# Editing a nanobody against schistosome MAD2A

The target was the mitotic spindle assembly checkpoint protein MAD2A from Schistosomatidae: MSTETSSSISLKGSAELLTDYFFYALNSILYQRGIYPSASFKQNIKYDLSVLVTTDENLIKYLNVILNQVKNWLEDGSVHRLALIIKSVKTDEVLERWQFDMTTEKTDTSNSVGTKSLAQIQSEIQGVIRQIVASNTFLPVLNSSCTFELLVYADRNANVPTSWEETGPQFIVNSTEIKLRSISTTLHRVDHTVSYKRSI

The starting binder was a 119-residue nanobody: QVQLVESGGGLVQAGGSLRLSCTASGRTDFIHRMAWFRQAPGKEREFLATVLWLSGGTYYMDSVKGRFTISRDKGKNTVYLQMDSLKPEDTAVYYCTARSFFSSGKDYWGQGTQVTVSS

The site spanned a target helix carrying Leu59, Lys61, Tyr62, Val65 and Ile66, strands carrying Tyr36, Thr147 and Phe148, and loops around Val89 and Trp164. The nanobody met it with all three of its binding loops, CDR1, CDR2 and CDR3. Residues are numbered sequentially along each chain, not by an antibody scheme.

Every structure and every effect on binding described here was computed, not measured. Each step applied edits to the current lead, the best design up to that point.

Step 1. For the D29W, L52Q and S104R variant, predicted binding was worse. In the starting binder, Asp29 formed a salt bridge with the target's Lys61, Leu52 rested against Val89, and Ser104 hydrogen-bonded to Glu149. The edits removed a charge, made a hydrophobic contact residue polar and enlarged a small side chain. The variant could not be placed reliably on the target, so the cause stayed unclear.

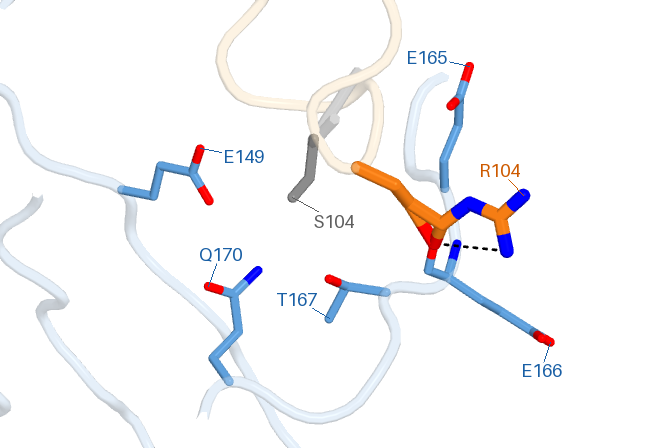
The binder's S104R edit near Glu149 and Thr167, with the old side chain in gray, the new one in orange and target residues in blue. These views use one predicted model apiece and draw its polar contacts as dashes; a bond that most other predictions lack is treated as absent in the text.

Step 2. Introducing Y59W and S103Y into the binder decreased its predicted affinity. Tyr59 had leaned on the target's Lys90, while Ser103 only grazed Glu165. The bulkier rings may have been hard to accommodate, but there was no trustworthy complex in which to check.

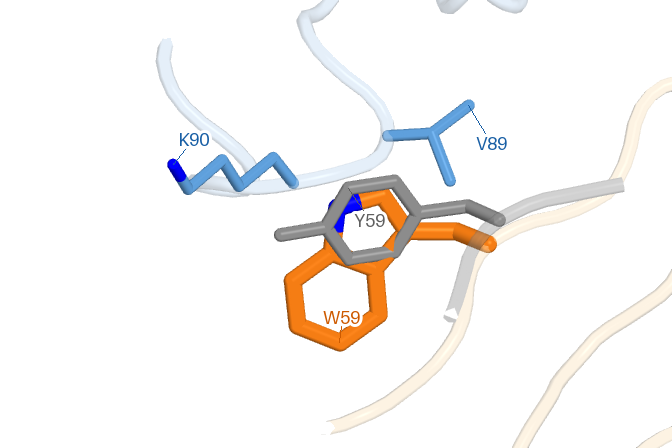
Y59W beside the target's Val89 and Lys90.

Step 3. The model said H32F, L52M and F101I weakened the interface. The binder's His32 had hydrogen-bonded to the target's Thr147, which a phenylalanine side chain cannot do. Leu52 had met Val89, and Phe101 had nestled against the rings of Tyr62 and Phe148. Where the replacements sat was uncertain.

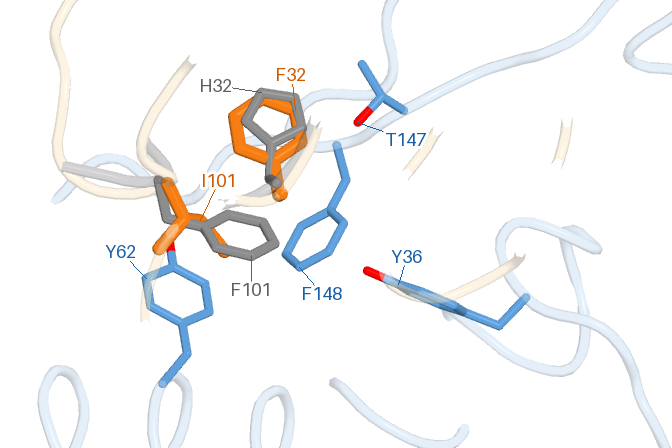
F101I and H32F, overlaid on the earlier design's pose, near the target's Tyr62, Thr147 and Phe148.

Step 4. With R99K, F101Y and F102L, the nanobody was predicted to bind worse. In CDR3, Arg99 had paired with the target's Asp92, Phe101 had met Tyr62 and Phe148, and Phe102 had covered a hydrophobic patch of Tyr62, Val65, Ile66 and Trp164. Each swap looked conservative, yet together they left no dependable binding arrangement.

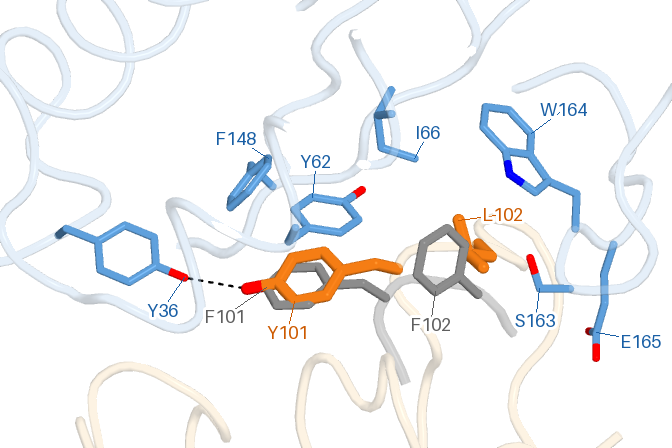
F102L and F101Y among the target's Tyr62, Ile66, Phe148 and Trp164.

Step 5. Introducing F101I and S103G lowered the computed affinity. Isoleucine removed the flat ring that had faced the target's Tyr62 and Phe148, and glycine may have loosened CDR3 near Glu165. Either could have mattered, but the variant's placement was too uncertain to tell.

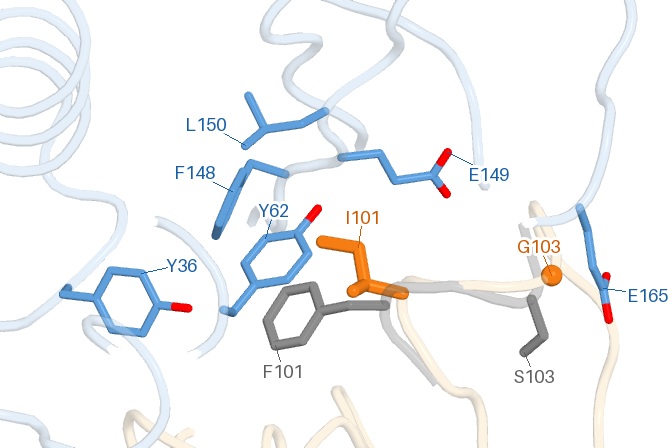
F101I and S103G, overlaid on the earlier design's pose, near the target's Tyr62, Phe148 and Glu165.

Step 6. Y59Q, R99N and S104K weakened the modelled interface. The binder gave up the ring against the target's Lys90, the charge paired with Asp92 and the hydroxyl bonded to Glu149. No convincing complex emerged, and the starting design remained the current lead.

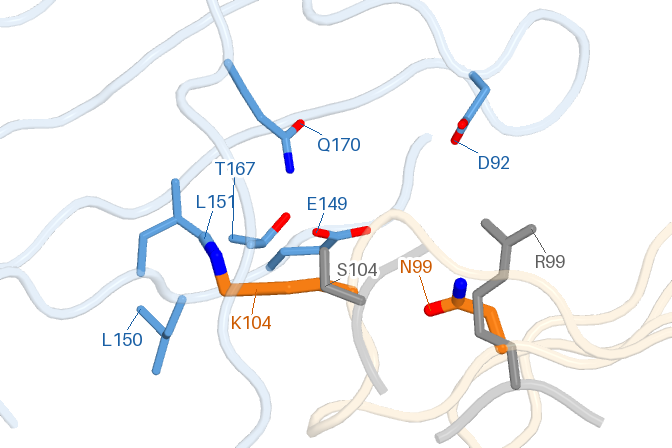
S104K and R99N with the target's Asp92, Glu149 and Thr167.

Step 7. For the H32Q and S55G variant, predicted binding was better. Gln32 stayed against the target's Thr147 but hydrogen-bonded to the backbone of Phe148 instead, suggesting that its flexible amide suited this strand. Gly55 only skimmed the target's Tyr36 and Pro37, where serine had sat closely. Neither edit was tested alone, and both were carried forward.

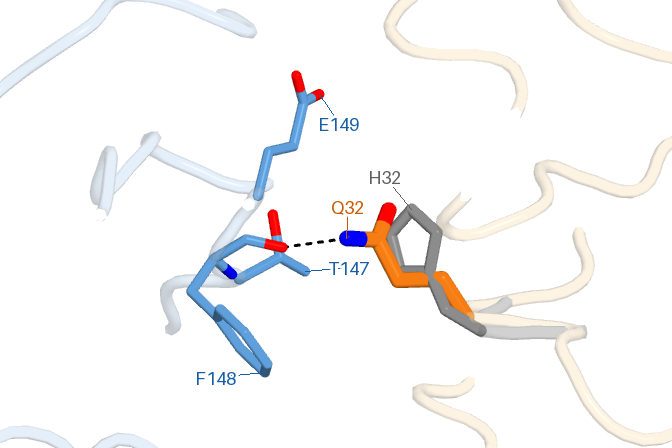
H32Q beside the target's Thr147, Phe148 and Glu149.

Step 8. Adding L54F and F101H to the current lead decreased its expected affinity. Phe54 kept leucine's contacts with the target's Tyr36 and Leu59 and added Asp56, while His101 met Tyr62 and Phe148 as phenylalanine had. These contacts did not explain the decline.

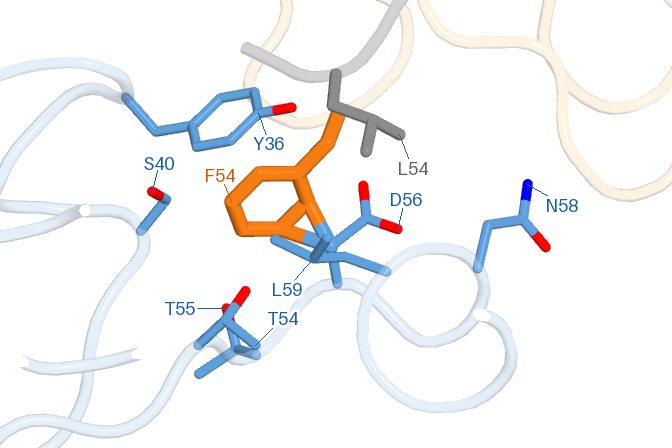
L54F near the target's Tyr36, Asp56 and Leu59.

Step 9. The model said Y59N, F102W and G105N weakened the interface. Asn59 lost tyrosine's hold on the target's Val89 and Lys90, and Leu54 slipped off Leu59. Trp102 kept phenylalanine's partners. Asn105 made hydrogen bonds to the target's Lys87, Thr167 and Gln170, where glycine had only brushed Glu149, and Asp29 and Phe101 also gained contacts. Since polar bonds compete with water, the new ones may not have repaid the lost packing.

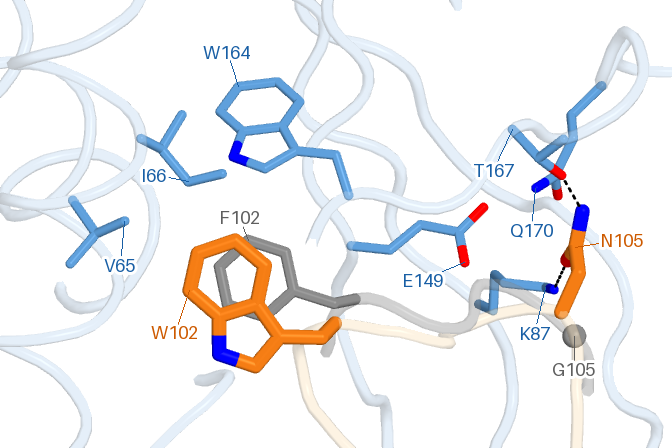
F102W and G105N with the target's Ile66, Lys87, Trp164, Thr167 and Gln170.

Step 10. For the D29E, R33Y and F102S variant, predicted binding was far worse. Tyrosine could not keep Arg33's salt bridge to the target's Asp92, and glutamate lengthened the side chain paired with Lys61. Small, polar serine was probably a poor match for the hydrophobic patch under Phe102, although the new contacts could not be established.

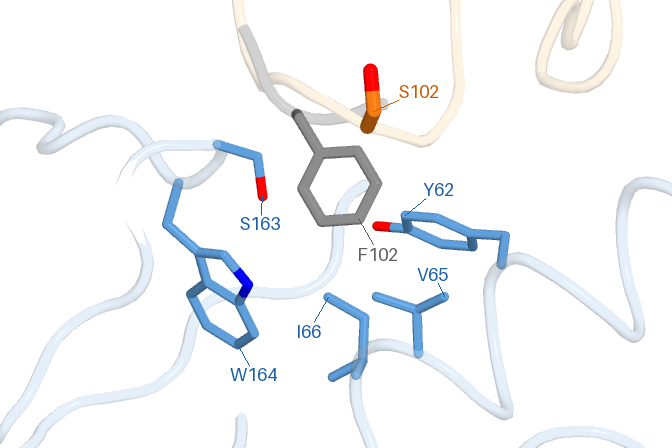
F102S with the target's Tyr62, Val65, Ile66 and Trp164.

Step 11. Introducing L54F and G57N left the predicted affinity about the same. Phe54 extended leucine's contacts to the target's Asp56 and Asn58. Asn57, replacing a glycine with no stable partner, hydrogen-bonded to the backbone of Ile35 and lay against Pro37. The extra contacts brought no clear benefit, and the current lead stayed as it was.

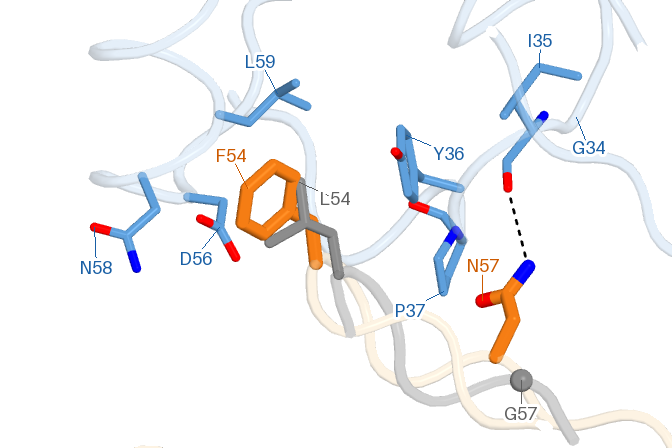
L54F and G57N near the target's Ile35, Tyr36, Pro37 and Asn58.

Step 12. F101H alone weakened the modelled interface. Histidine still touched the target's Tyr62 and Phe148, so no partner was lost. Its smaller, more polar ring may have fitted those aromatic neighbours less well, at least in this version of the binder.

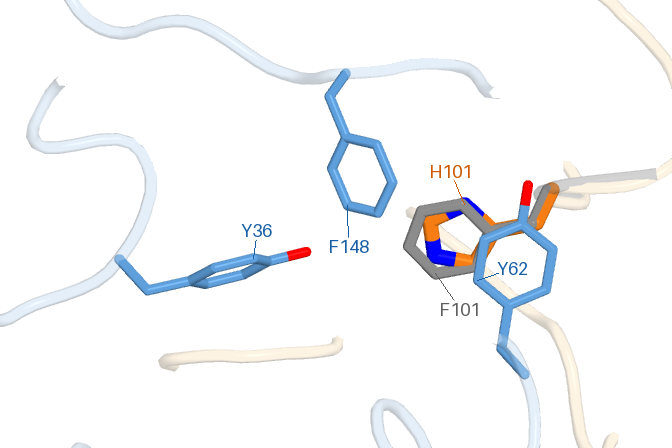
F101H among the target's Tyr36, Tyr62 and Phe148.

Step 13. With F101Y and F102L, the nanobody was predicted to bind far worse. Tyr101 gained hydrogen bonds to the target's Tyr36 and Tyr62, the latter through its own backbone, and reached Leu59. Leu102, however, kept only Tyr62, letting go of Val65, Ile66 and Trp164. The binder's Leu54 and Tyr59 also lost packing. Reduced hydrophobic coverage was a plausible cause, though the tyrosine could have contributed.

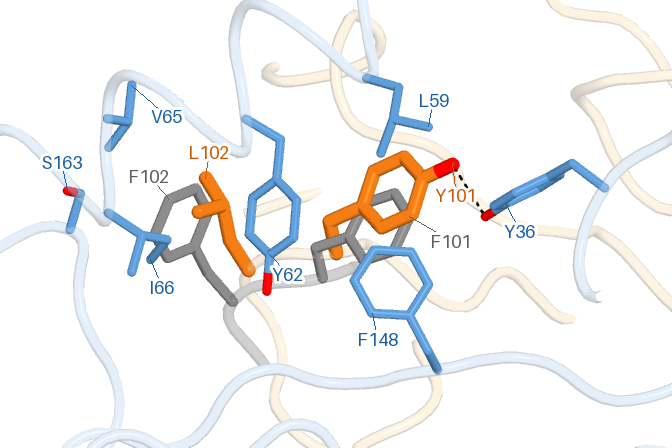
F101Y and F102L with the target's Tyr36, Tyr62, Val65 and Ile66.

Step 14. Introducing D29E and T50R sharply decreased the computed affinity. Asp29 had paired with the target's Lys61, and Thr50 had sat just within reach of Val89. A long, charged arginine may have crowded that nonpolar spot, but with no reliable placement for the variant this remained a guess.

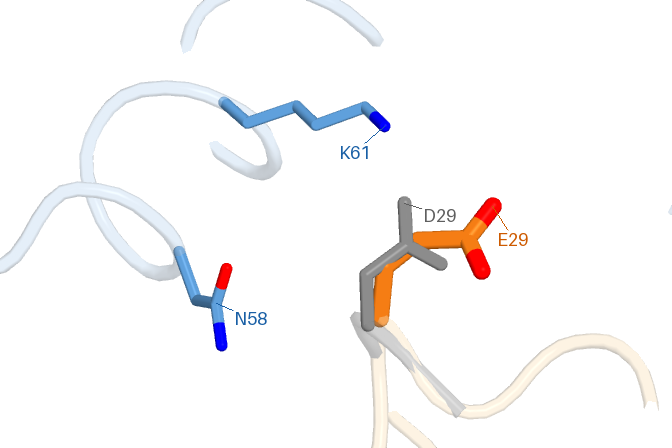
D29E, overlaid on the earlier design's pose, near the target's Asn58 and Lys61.

Step 15. The model said R27Y and F102W weakened the interface. Arg27 had hydrogen-bonded to the target's Ser163, whereas Tyr27 found no lasting partner. Trp102 added bulk without reaching new residues. The lost bond or a tighter squeeze may have outweighed a new hydrogen bond from Asp29's backbone to the target's Asn58.

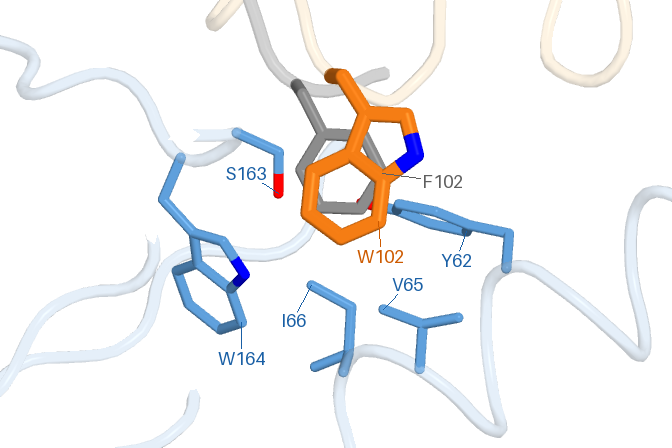
F102W among the target's Tyr62, Val65, Ile66 and Trp164.

Step 16. For the T28I, L54F and F101H variant, predicted binding was better, and all three edits were kept. Phe54 reached beyond the target's Tyr36 and Leu59 to Asn58, Tyr62 and Phe148, while His101 retained Tyr62 and Phe148. New hydrogen bonds linked the binder's Arg33, Gly55 and Phe102 to Val89, Asp56 and Glu165, respectively, though Asp29 and Lys74 lost their salt bridges. Only T28I separated this variant from step 8, so it made the difference in this combination. Yet neither Thr28 nor Ile28 held steady contact with the target, suggesting an indirect effect, perhaps on the shape of CDR1.

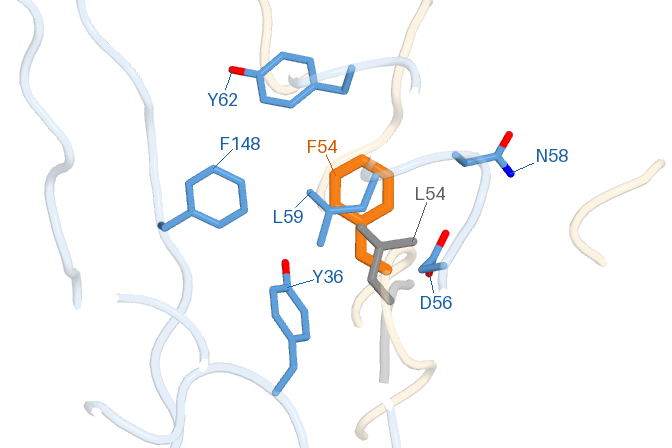
L54F with the target's Tyr36, Asn58, Leu59, Tyr62 and Phe148.

Step 17. Introducing G57N increased the predicted affinity, and the edit joined the current lead. As in step 11, asparagine bonded to the backbone of the target's Ile35 and rested on Pro37, a surface glycine had left unused. Nearby, the binder's Thr50, Leu52 and Phe54 gained packing against Val89, Tyr36 and Asp56, while Gly55's hydrogen bond and CDR3 contacts with Glu165 were lost. The amide may have helped seat CDR2 along the strand.

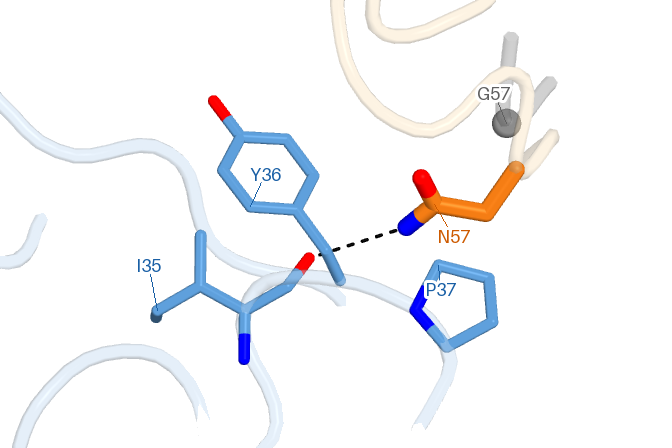
G57N beside the target's Ile35, Tyr36 and Pro37.

Step 18. Q32N, N57S and H101Y greatly weakened the modelled interface. The shorter Asn32 kept its bond to the target's Phe148 backbone but lost Thr147, and Ser57 no longer held Ile35 or Pro37. The binder's Leu52 also left Tyr36, and Arg33 lost its bond to Val89. Tyr101 hydrogen-bonded to Tyr36, and salt bridges formed to the target's Asp92 and Glu149, but these gains apparently fell short. The edits were discarded.

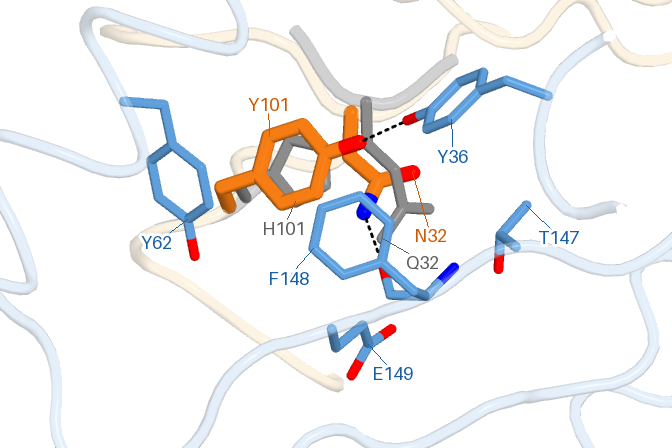
H101Y and Q32N near the target's Tyr36, Tyr62, Thr147 and Phe148.

The best design came from step 17. It carried T28I, H32Q, L54F, S55G, G57N and F101H, had a confidently modelled interface, and was predicted to bind far better than the start.

Its sequence was: QVQLVESGGGLVQAGGSLRLSCTASGRIDFIQRMAWFRQAPGKEREFLATVLWFGGNTYYMDSVKGRFTISRDKGKNTVYLQMDSLKPEDTAVYYCTARSHFSSGKDYWGQGTQVTVSS

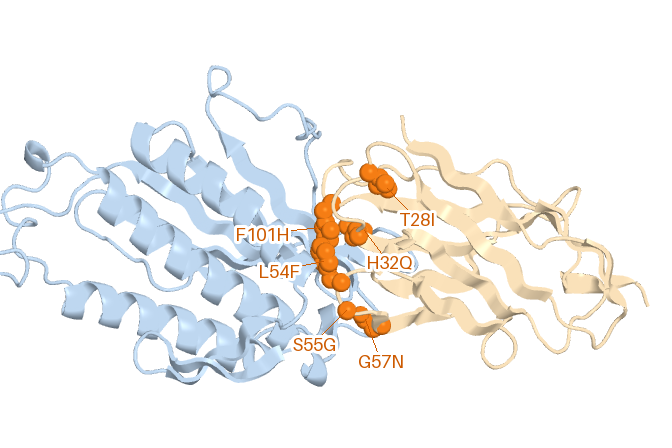
The whole final complex, with the target in pale blue, the binder in pale orange and side chains that differ from the start as orange spheres.

Against this target, the predictions favored aromatic side chains over the surface around Tyr62. The binder's Phe30, Phe54, His101 and Phe102 all met that residue, with Phe54 also covering Tyr36 and Leu59, and Phe102 covering Ile66 and Trp164. Context mattered, since the Phe54 and His101 pair came out ahead only alongside Ile28.

Around that core, they favored amides able to reach the target's backbone: Gln32, which arrived with Gly55, at Phe148, and Asn57 at Ile35. The target's Val89 loop was held by packing from the binder's Phe47, Thr50, Tyr59 and Met61, a hydrogen bond from Arg33, and a salt bridge from Arg99 to Asp92. The binder's Lys74 also paired with Asp56 in the final complex.

The predictions disfavored every variant that replaced the binder's Phe102, Tyr59, Arg99 or Asp29, put isoleucine or tyrosine at 101, or placed a long positive side chain at 50 or 104, although those edits always came with others. More broadly, they favored keeping the hydrophobic packing intact and adding hydrogen bonds around it over trading that packing for more polar contacts.